Student: The target is an HPt domain-containing protein from Gammaproteobacteria.

Target sequence: MNEPVLDLVVFDEISNLMEGALSEFIDTYLENSPKLLKNIDQSLSQGDLSGVFHSAHQLKGGSGSIGAMQVFQLAKKIEALSRAGSAEGIDRQVSELQLAFDRVAAELRTYQ

Starting minibinder: MMLERGKVRVFRLKNGSYIKVEVDDDDNLVFYVKDKDDTKTEENLKKILYHIARLFVGSSNELEFELEEIKYENGKIVEKRYKFVEKVQ

Predicted structure:
Amino acid sequence: MNEPVLDLVVFDEISNLMEGALSEFIDTYLENSPKLLKNIDQSLSQGDLSGVFHSAHQLKGGSGSIGAMQVFQLAKKIEALSRAGSAEGIDRQVSELQLAFDRVAAELRTYQ
Amino acid sequence: MMLERGKVRVFRLKNGSYIKVEVDDDDNLVFYVKDKDDTKTEENLKKILYHIARLFVGSSNELEFELEEIKYENGKIVEKRYKFVEKVQ
């Protein structure tokens, strides 16, 4: 993974924009993302690629906004695989996605 | 949707300014905006609303916000209500 855990150019932009609400923005991302990860796991286990797609799509959006580029790129890959109807390979990408989220979550908490 | 009906999320900006977000009865994101002292251009406000919406909505379509209501107190604007609308295409 060549992406930074947290892209500081993107993060500084959103930090500036959110003013005093940065902590609440981070809290919301850190609250929503585990639910989306859980939804991806559950949908994949049920063979529900539409559910995988929608949860990956949502995670991609929030990750792009906050600068979580490793999570963003992995969610983008999962989104593309699920849209193509290919369940193969998604489980490995999901395992990498969980690790990437754990890394950025630790980094984001330092800014709260 | 990662925001449940009946729950309101509050983003407290500077100087008592805020953005509140909730889901209406039709599952649309609705934003209540107070910009005390008119510190934000419409462009910057829409950027803030865009990023908050992306926490809850995964659409890759362009995002649009429709001003639906302006609340007045003593002849002054105290709050604006925006509805998030996805552009199709």

Tutor: The structures and outcomes here are unverified predictions, computed rather than measured.

Student: Would Met2Phe/Arg9His make the binder better or worse?

Tutor: Loop residue Met2 touches target Asn32, Lys35 and Leu36; strand residue Arg9 hydrogen-bonds to target Thr28 and pairs with Glu31. Neither better nor worse is the prediction, so the start remains the incumbent. His9 loses both bonds, but binder Lys7 picks up Glu31, perhaps compensating.

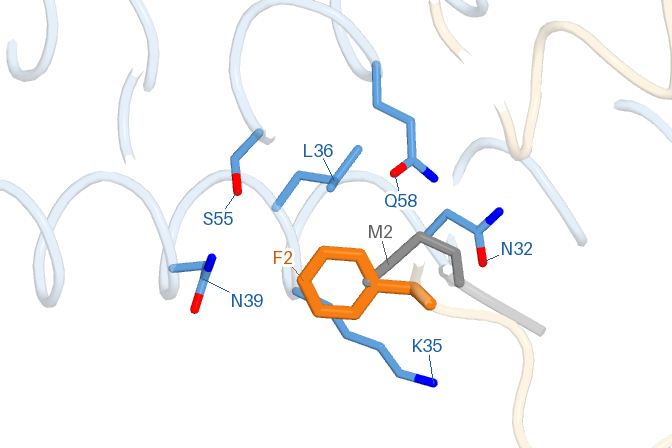
Met2Phe near target Asn32, Lys35 and Leu36, with the old side chain gray, the new orange and the target blue. The close-ups each come from a single predicted structure, whose polar contacts are dashed; some don't hold up in repeat predictions, and the text doesn't count them.

Student: What happens to binding with Met2Leu/His51Arg?

Tutor: Met2 lies against target Leu36, and His51, on the first helix, against target Ile14, Phe25 and Ser65. Predicted binding increases, making this the incumbent. Leu2 keeps Leu36, while the longer, positive Arg51 adds a salt bridge to target Glu13 and a hydrogen bond to Val10's backbone. Either mutation could be responsible.

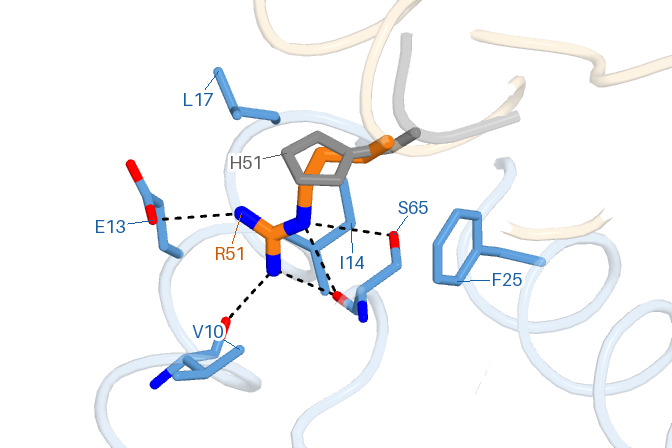
His51Arg near target Val10, Glu13 and Ser65.

Student: Does Lys14Leu/Asn44Pro/Arg54Tyr/Phe56Leu make it stick better?

Tutor: These residues contact target Glu19, Leu17, Gly62 and Thr28, respectively. No, modelled binding is much worse. The last three replacements hardly reach the target, and proline may also distort the helix.

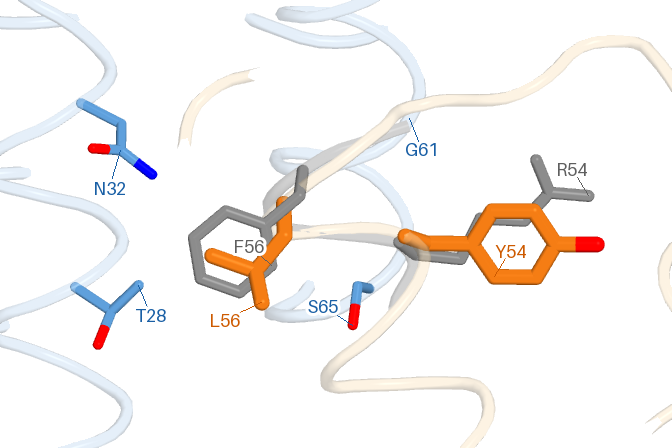
Arg54Tyr/Phe56Leu near target Thr28, Asn32 and Gly61.

Student: Would Arg12Glu/Lys40Leu/Leu55Gln give a stronger or weaker binder?

Tutor: Arg12 and Lys40 pair with target Glu24 and Glu19; Leu55 rests on target Phe25, Thr28 and Tyr29. Neither; predicted binding is comparable. Both salt bridges go, but binder Arg9 takes over Glu24, and Gln55 keeps the packing while adding hydrogen bonds, possibly offsetting the loss.

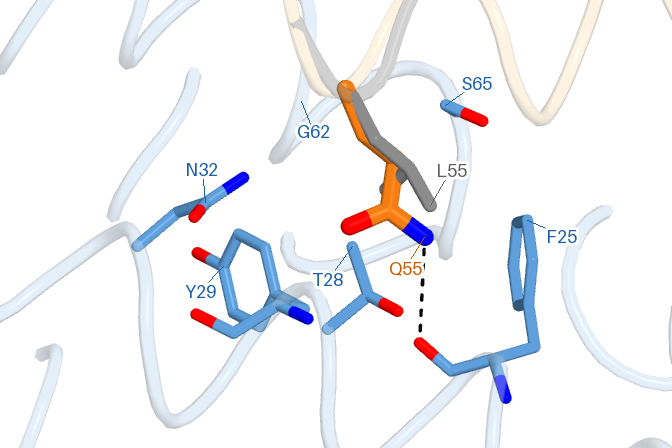
Leu55Gln near target Phe25, Thr28 and Tyr29.

Student: How does Leu2Glu/Arg9Lys/Lys40Tyr/Arg51His change binding?

Tutor: Leu2 touches target Leu36, while the other three pair with target Glu31, Glu19 and Glu13. It erodes predicted binding. Lys9 keeps Glu31 but loses Thr28, Tyr40 and His51 form no salt bridges, and Glu2 puts charge against greasy Leu36. These costs may add up.

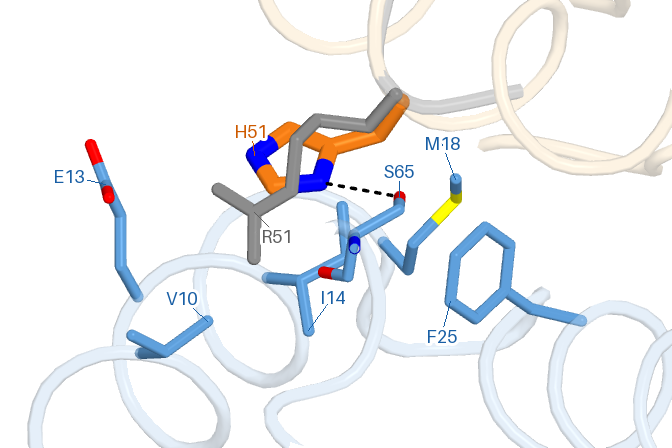
Arg51His near target Glu13, Ile14 and Ser65.

Student: Is Arg9Tyr/Lys40Asp/Arg51Met/Gly58His a gain in affinity?

Tutor: The three basic residues pair with target glutamates; loop residue Gly58 grazes target His57 and Gln58. No, predicted affinity falls sharply. All three positions lose their salt bridges, and His58 meets target His54. Giving up glycine's backbone freedom may also hurt.

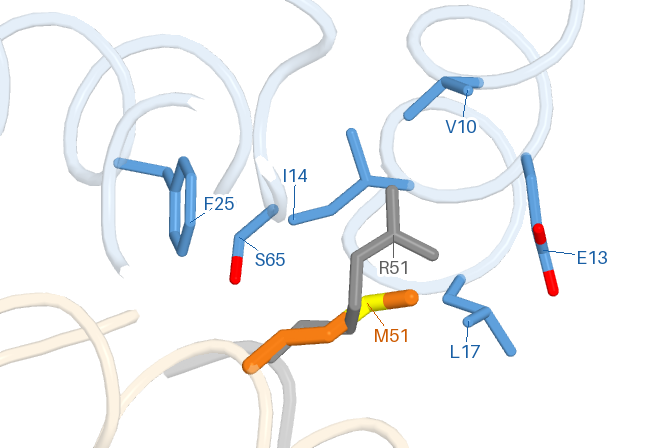
Arg51Met near target Ile14, Leu17 and Ser65.

Student: Would Arg9Asn/Leu13Met/Lys47Phe be better or worse?

Tutor: Arg9 holds target Thr28 and Glu31, Leu13 touches target Met18, and Lys47 touches target Leu17. Worse, by prediction. Met13 and Phe47 broaden their contacts, but short Asn9 loses its bonds and binder Arg12 releases target Ala21 and its Glu24 salt bridge, plausibly outweighing that.

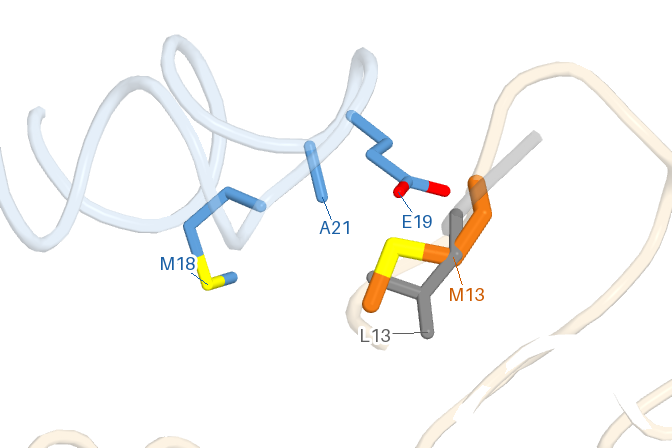
Leu13Met near target Met18, Glu19 and Ala21.

Student: What happens with Leu55Gln/Gly58Ser?

Tutor: Leu55 sits on target Phe25, Thr28 and Tyr29; Gly58 only brushes the target. Predicted binding decreases greatly. Gln55 hydrogen-bonds to target Ser65 while binder Arg51 loses its bonds there, and Ser58 meets target Gln58. Since Gln55 is tolerated in an earlier variant, suspicion falls on Ser58 or the combination.

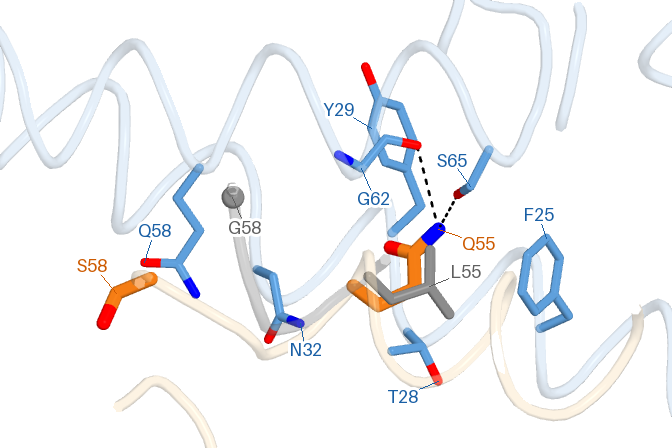
Leu55Gln/Gly58Ser near target Phe25, Gln58 and Ser65.

Student: Does Leu2Glu/Phe11Leu improve binding?

Tutor: Leu2 contacts target Asn32, Leu36 and Gln58; strand residue Phe11 covers target Met18, Glu24 and Phe25. No, computed binding is far worse. Glu2 nearly disengages, and the smaller Leu11 misses Met18, so lost hydrophobic packing is a likely cause.

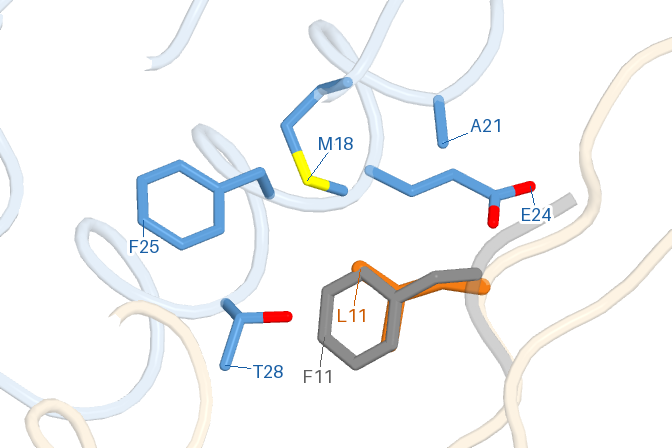
Phe11Leu near target Met18, Glu24 and Phe25.

Student: Is Arg9Lys/Leu13Phe/Arg51His/Tyr72Asp stronger or weaker?

Tutor: The first three contact target Glu31, Met18 and Glu13, respectively; Tyr72 has no steady contact. Neither, in the model. His51 loses Glu13, but Lys9 keeps Glu31 and Phe13 adds target Ala21. Lys9 and His51 therefore need not be harmful.

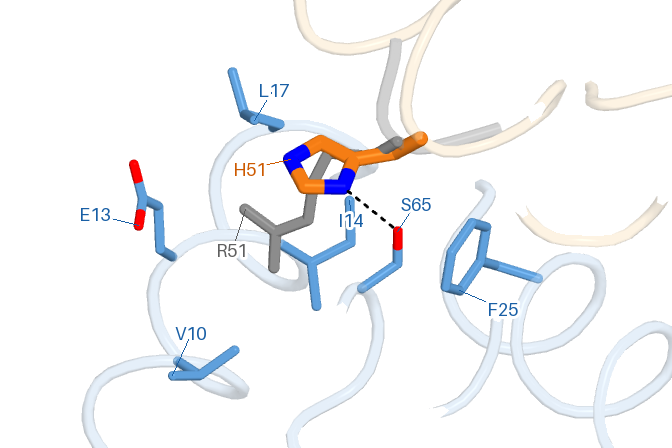
Arg51His near target Glu13, Phe25 and Ser65.

Student: How does Arg51Ala/Val85Ser change binding?

Tutor: Arg51 spans target Val10, Glu13, Ile14, Phe25 and Ser65; Val85 makes no lasting contact. It leaves predicted binding about as is. Ala51 retains only Phe25 and a backbone bond to Ser65, suggesting that arginine's extensive network is dispensable.

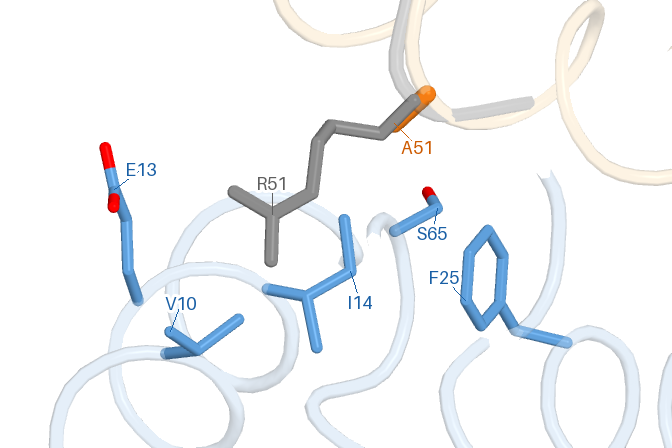
Arg51Ala near target Glu13, Phe25 and Ser65.

Student: Does Phe11Arg/Ser59Gly gain affinity?

Tutor: Phe11 covers target Met18 and Phe25, and Ser59's backbone bonds to target His57. No, expected affinity drops steeply. Arg11 keeps none of the packing, Gly59 loses the bond, and binder Arg9 releases its partners. Charge probably suits that hydrophobic patch poorly.

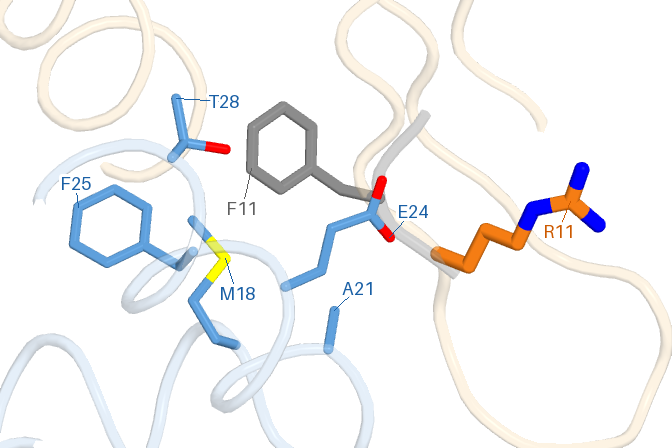
Phe11Arg near target Met18, Glu24 and Phe25.

Student: Would Ser59Tyr/Lys83Arg be better or worse?

Tutor: Ser59 bonds to target His57; Lys83 has no steady partner. Neither, by prediction. Tyr59 preserves the bond, presumably because it comes from the backbone.

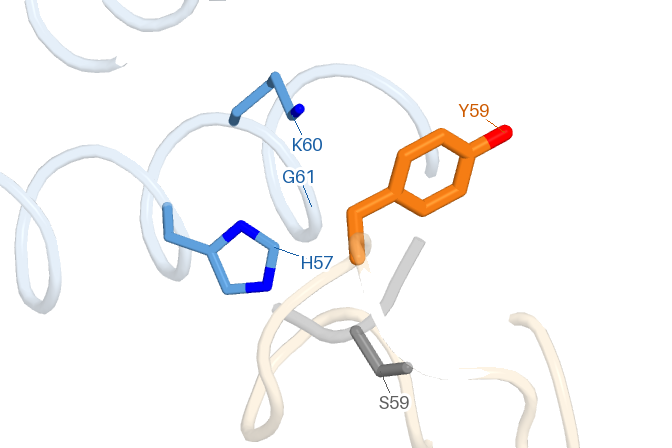
Ser59Tyr near target His57, Lys60 and Gly61.

Student: What happens with Phe11Tyr/Leu13Arg/Asp25Glu/Asn44Asp?

Tutor: Phe11 and Leu13 share target Met18, Asn44 touches target Leu17, and Asp25 has no stable contact. Predicted binding increases, and this becomes the incumbent. Tyr11 keeps the ring's packing while hydrogen-bonding to target Thr28, and Arg13 pairs with target Glu19. Asp44 still touches Leu17, though binder Arg12 loses its bonds. The new polar contacts plausibly help, but neither is tested alone.

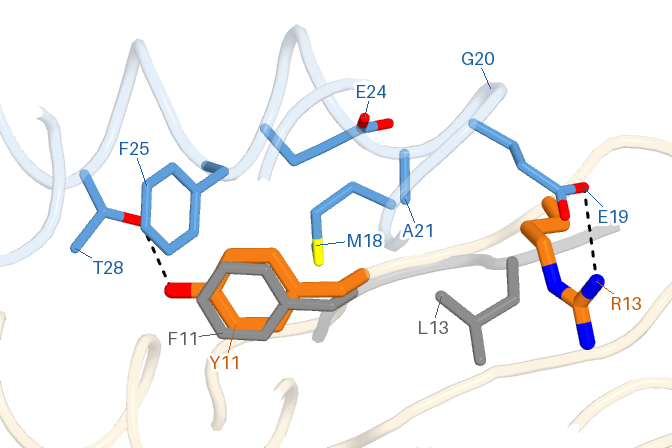
Phe11Tyr/Leu13Arg near target Met18, Glu19 and Thr28.

Student: Does Arg9Ala/Ile48Leu/Ile52Leu/Gly58Ser make it stick better?

Tutor: Arg9 holds target Thr28 and Glu31, the helix isoleucines touch target Leu17 and Phe25, and Gly58's backbone now bonds to target His57. No, predicted binding is much worse. The leucines keep their partners, but Ala9 loses contact and Ser58 shifts to target Gln58. Losing glycine is again a suspect.

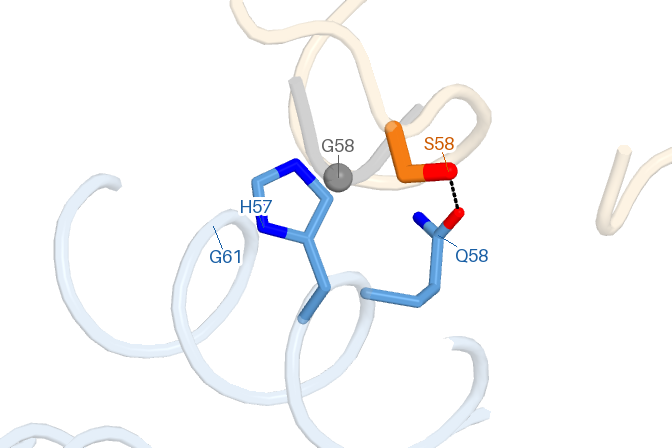
Gly58Ser near target His57, Gln58 and Gly61.

Student: Is Leu2Ile/Arg13His/Phe56Leu stronger or weaker?

Tutor: Leu2 touches target Asn32, Leu36 and Gln58, Arg13 pairs with target Glu19, and Phe56 rests on target Thr28. Far weaker, in the model. Ile2 loses Gln58, His13 lacks the salt bridge, and Leu56 again scarcely reaches Thr28, hinting that the larger ring matters.

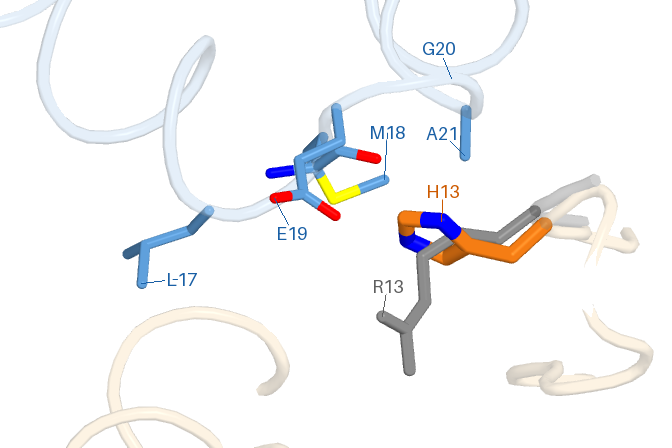
Arg13His near target Met18 and Glu19.

Student: How does Asp44Thr/Ile52Asn change binding?

Tutor: Asp44 contacts target Leu17, and Ile52 target Phe25. It severely erodes predicted binding. The model cannot place this variant reliably, so its contacts are unknown. Polar asparagine may be a poor match for Phe25.

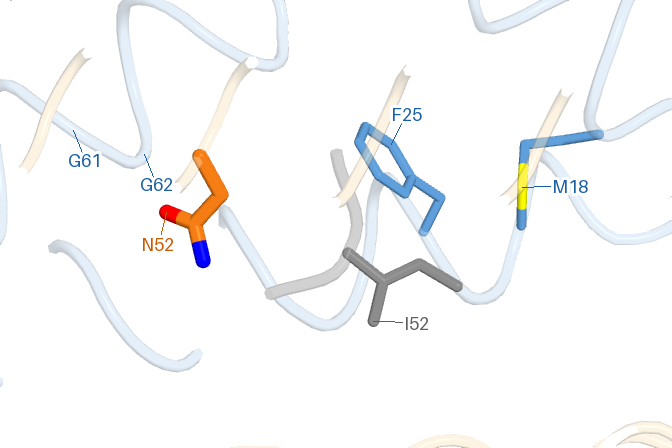
Ile52Asn laid onto the incumbent's pose, near target Met18 and Phe25.

Student: Does Glu68Leu/Phe84Val/Glu86Lys gain affinity?

Tutor: These strand residues have no steady target contacts. Yes, predicted affinity improves, giving a new incumbent. The replacements also stay off the interface. Binder Arg9 gains a salt bridge to target Glu24, but the contacts don't explain how the mutations help.

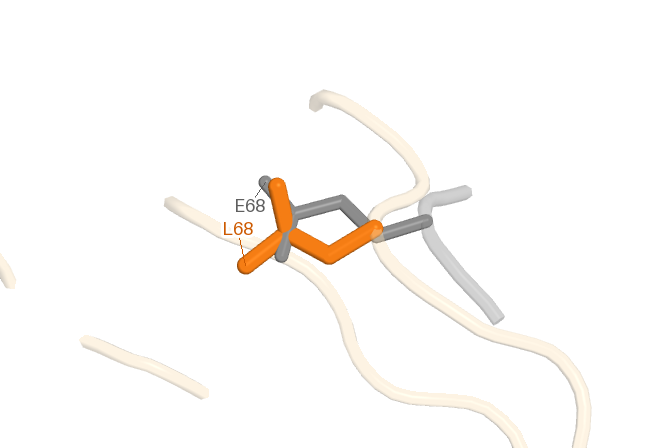
Glu68Leu, with no target residue close enough to draw.

Student: Which design is best overall?

Tutor: That last variant, which carries Met2Leu/Phe11Tyr/Leu13Arg/Asp25Glu/Asn44Asp/His51Arg/Glu68Leu/Phe84Val/Glu86Lys. It is predicted to bind far better than the start, with a confidently modelled interface.

Final sequence: MLLERGKVRVYRRKNGSYIKVEVDEDDNLVFYVKDKDDTKTEEDLKKILYRIARLFVGSSNELEFELLEIKYENGKIVEKRYKVVKKVQ

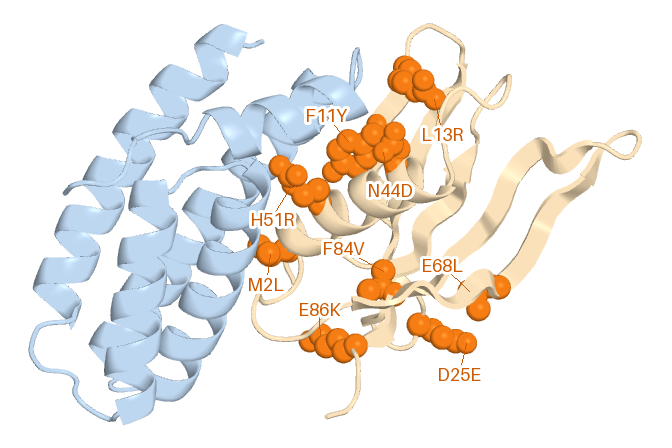
The final complex, target pale blue and binder pale orange, with side chains that differ from the start as orange spheres.

Student: What does this target want from a binder?

Tutor: The predictions favor hydrophobic cover for target Leu17, Met18, Phe25 and Thr28, supplied by an aromatic ring at binder position 11, Ile48, Ile52, Leu55 and Phe56. Tyrosine at 11 adds a hydrogen bond, and leucine at 2 suits target Leu36. Around that core, they favor long positive side chains at binder positions 9 and 13, facing target Glu24, Glu31 and Glu19, and glycine in the loop at 58. Positions 51 and 59 appear more forgiving.

Since mutations come in groups, individual blame is uncertain. Still, the predictions argue against losing the ring at 11 or 56, an acid at 2, short side chains at 9, a polar residue at 52, and replacing Gly58.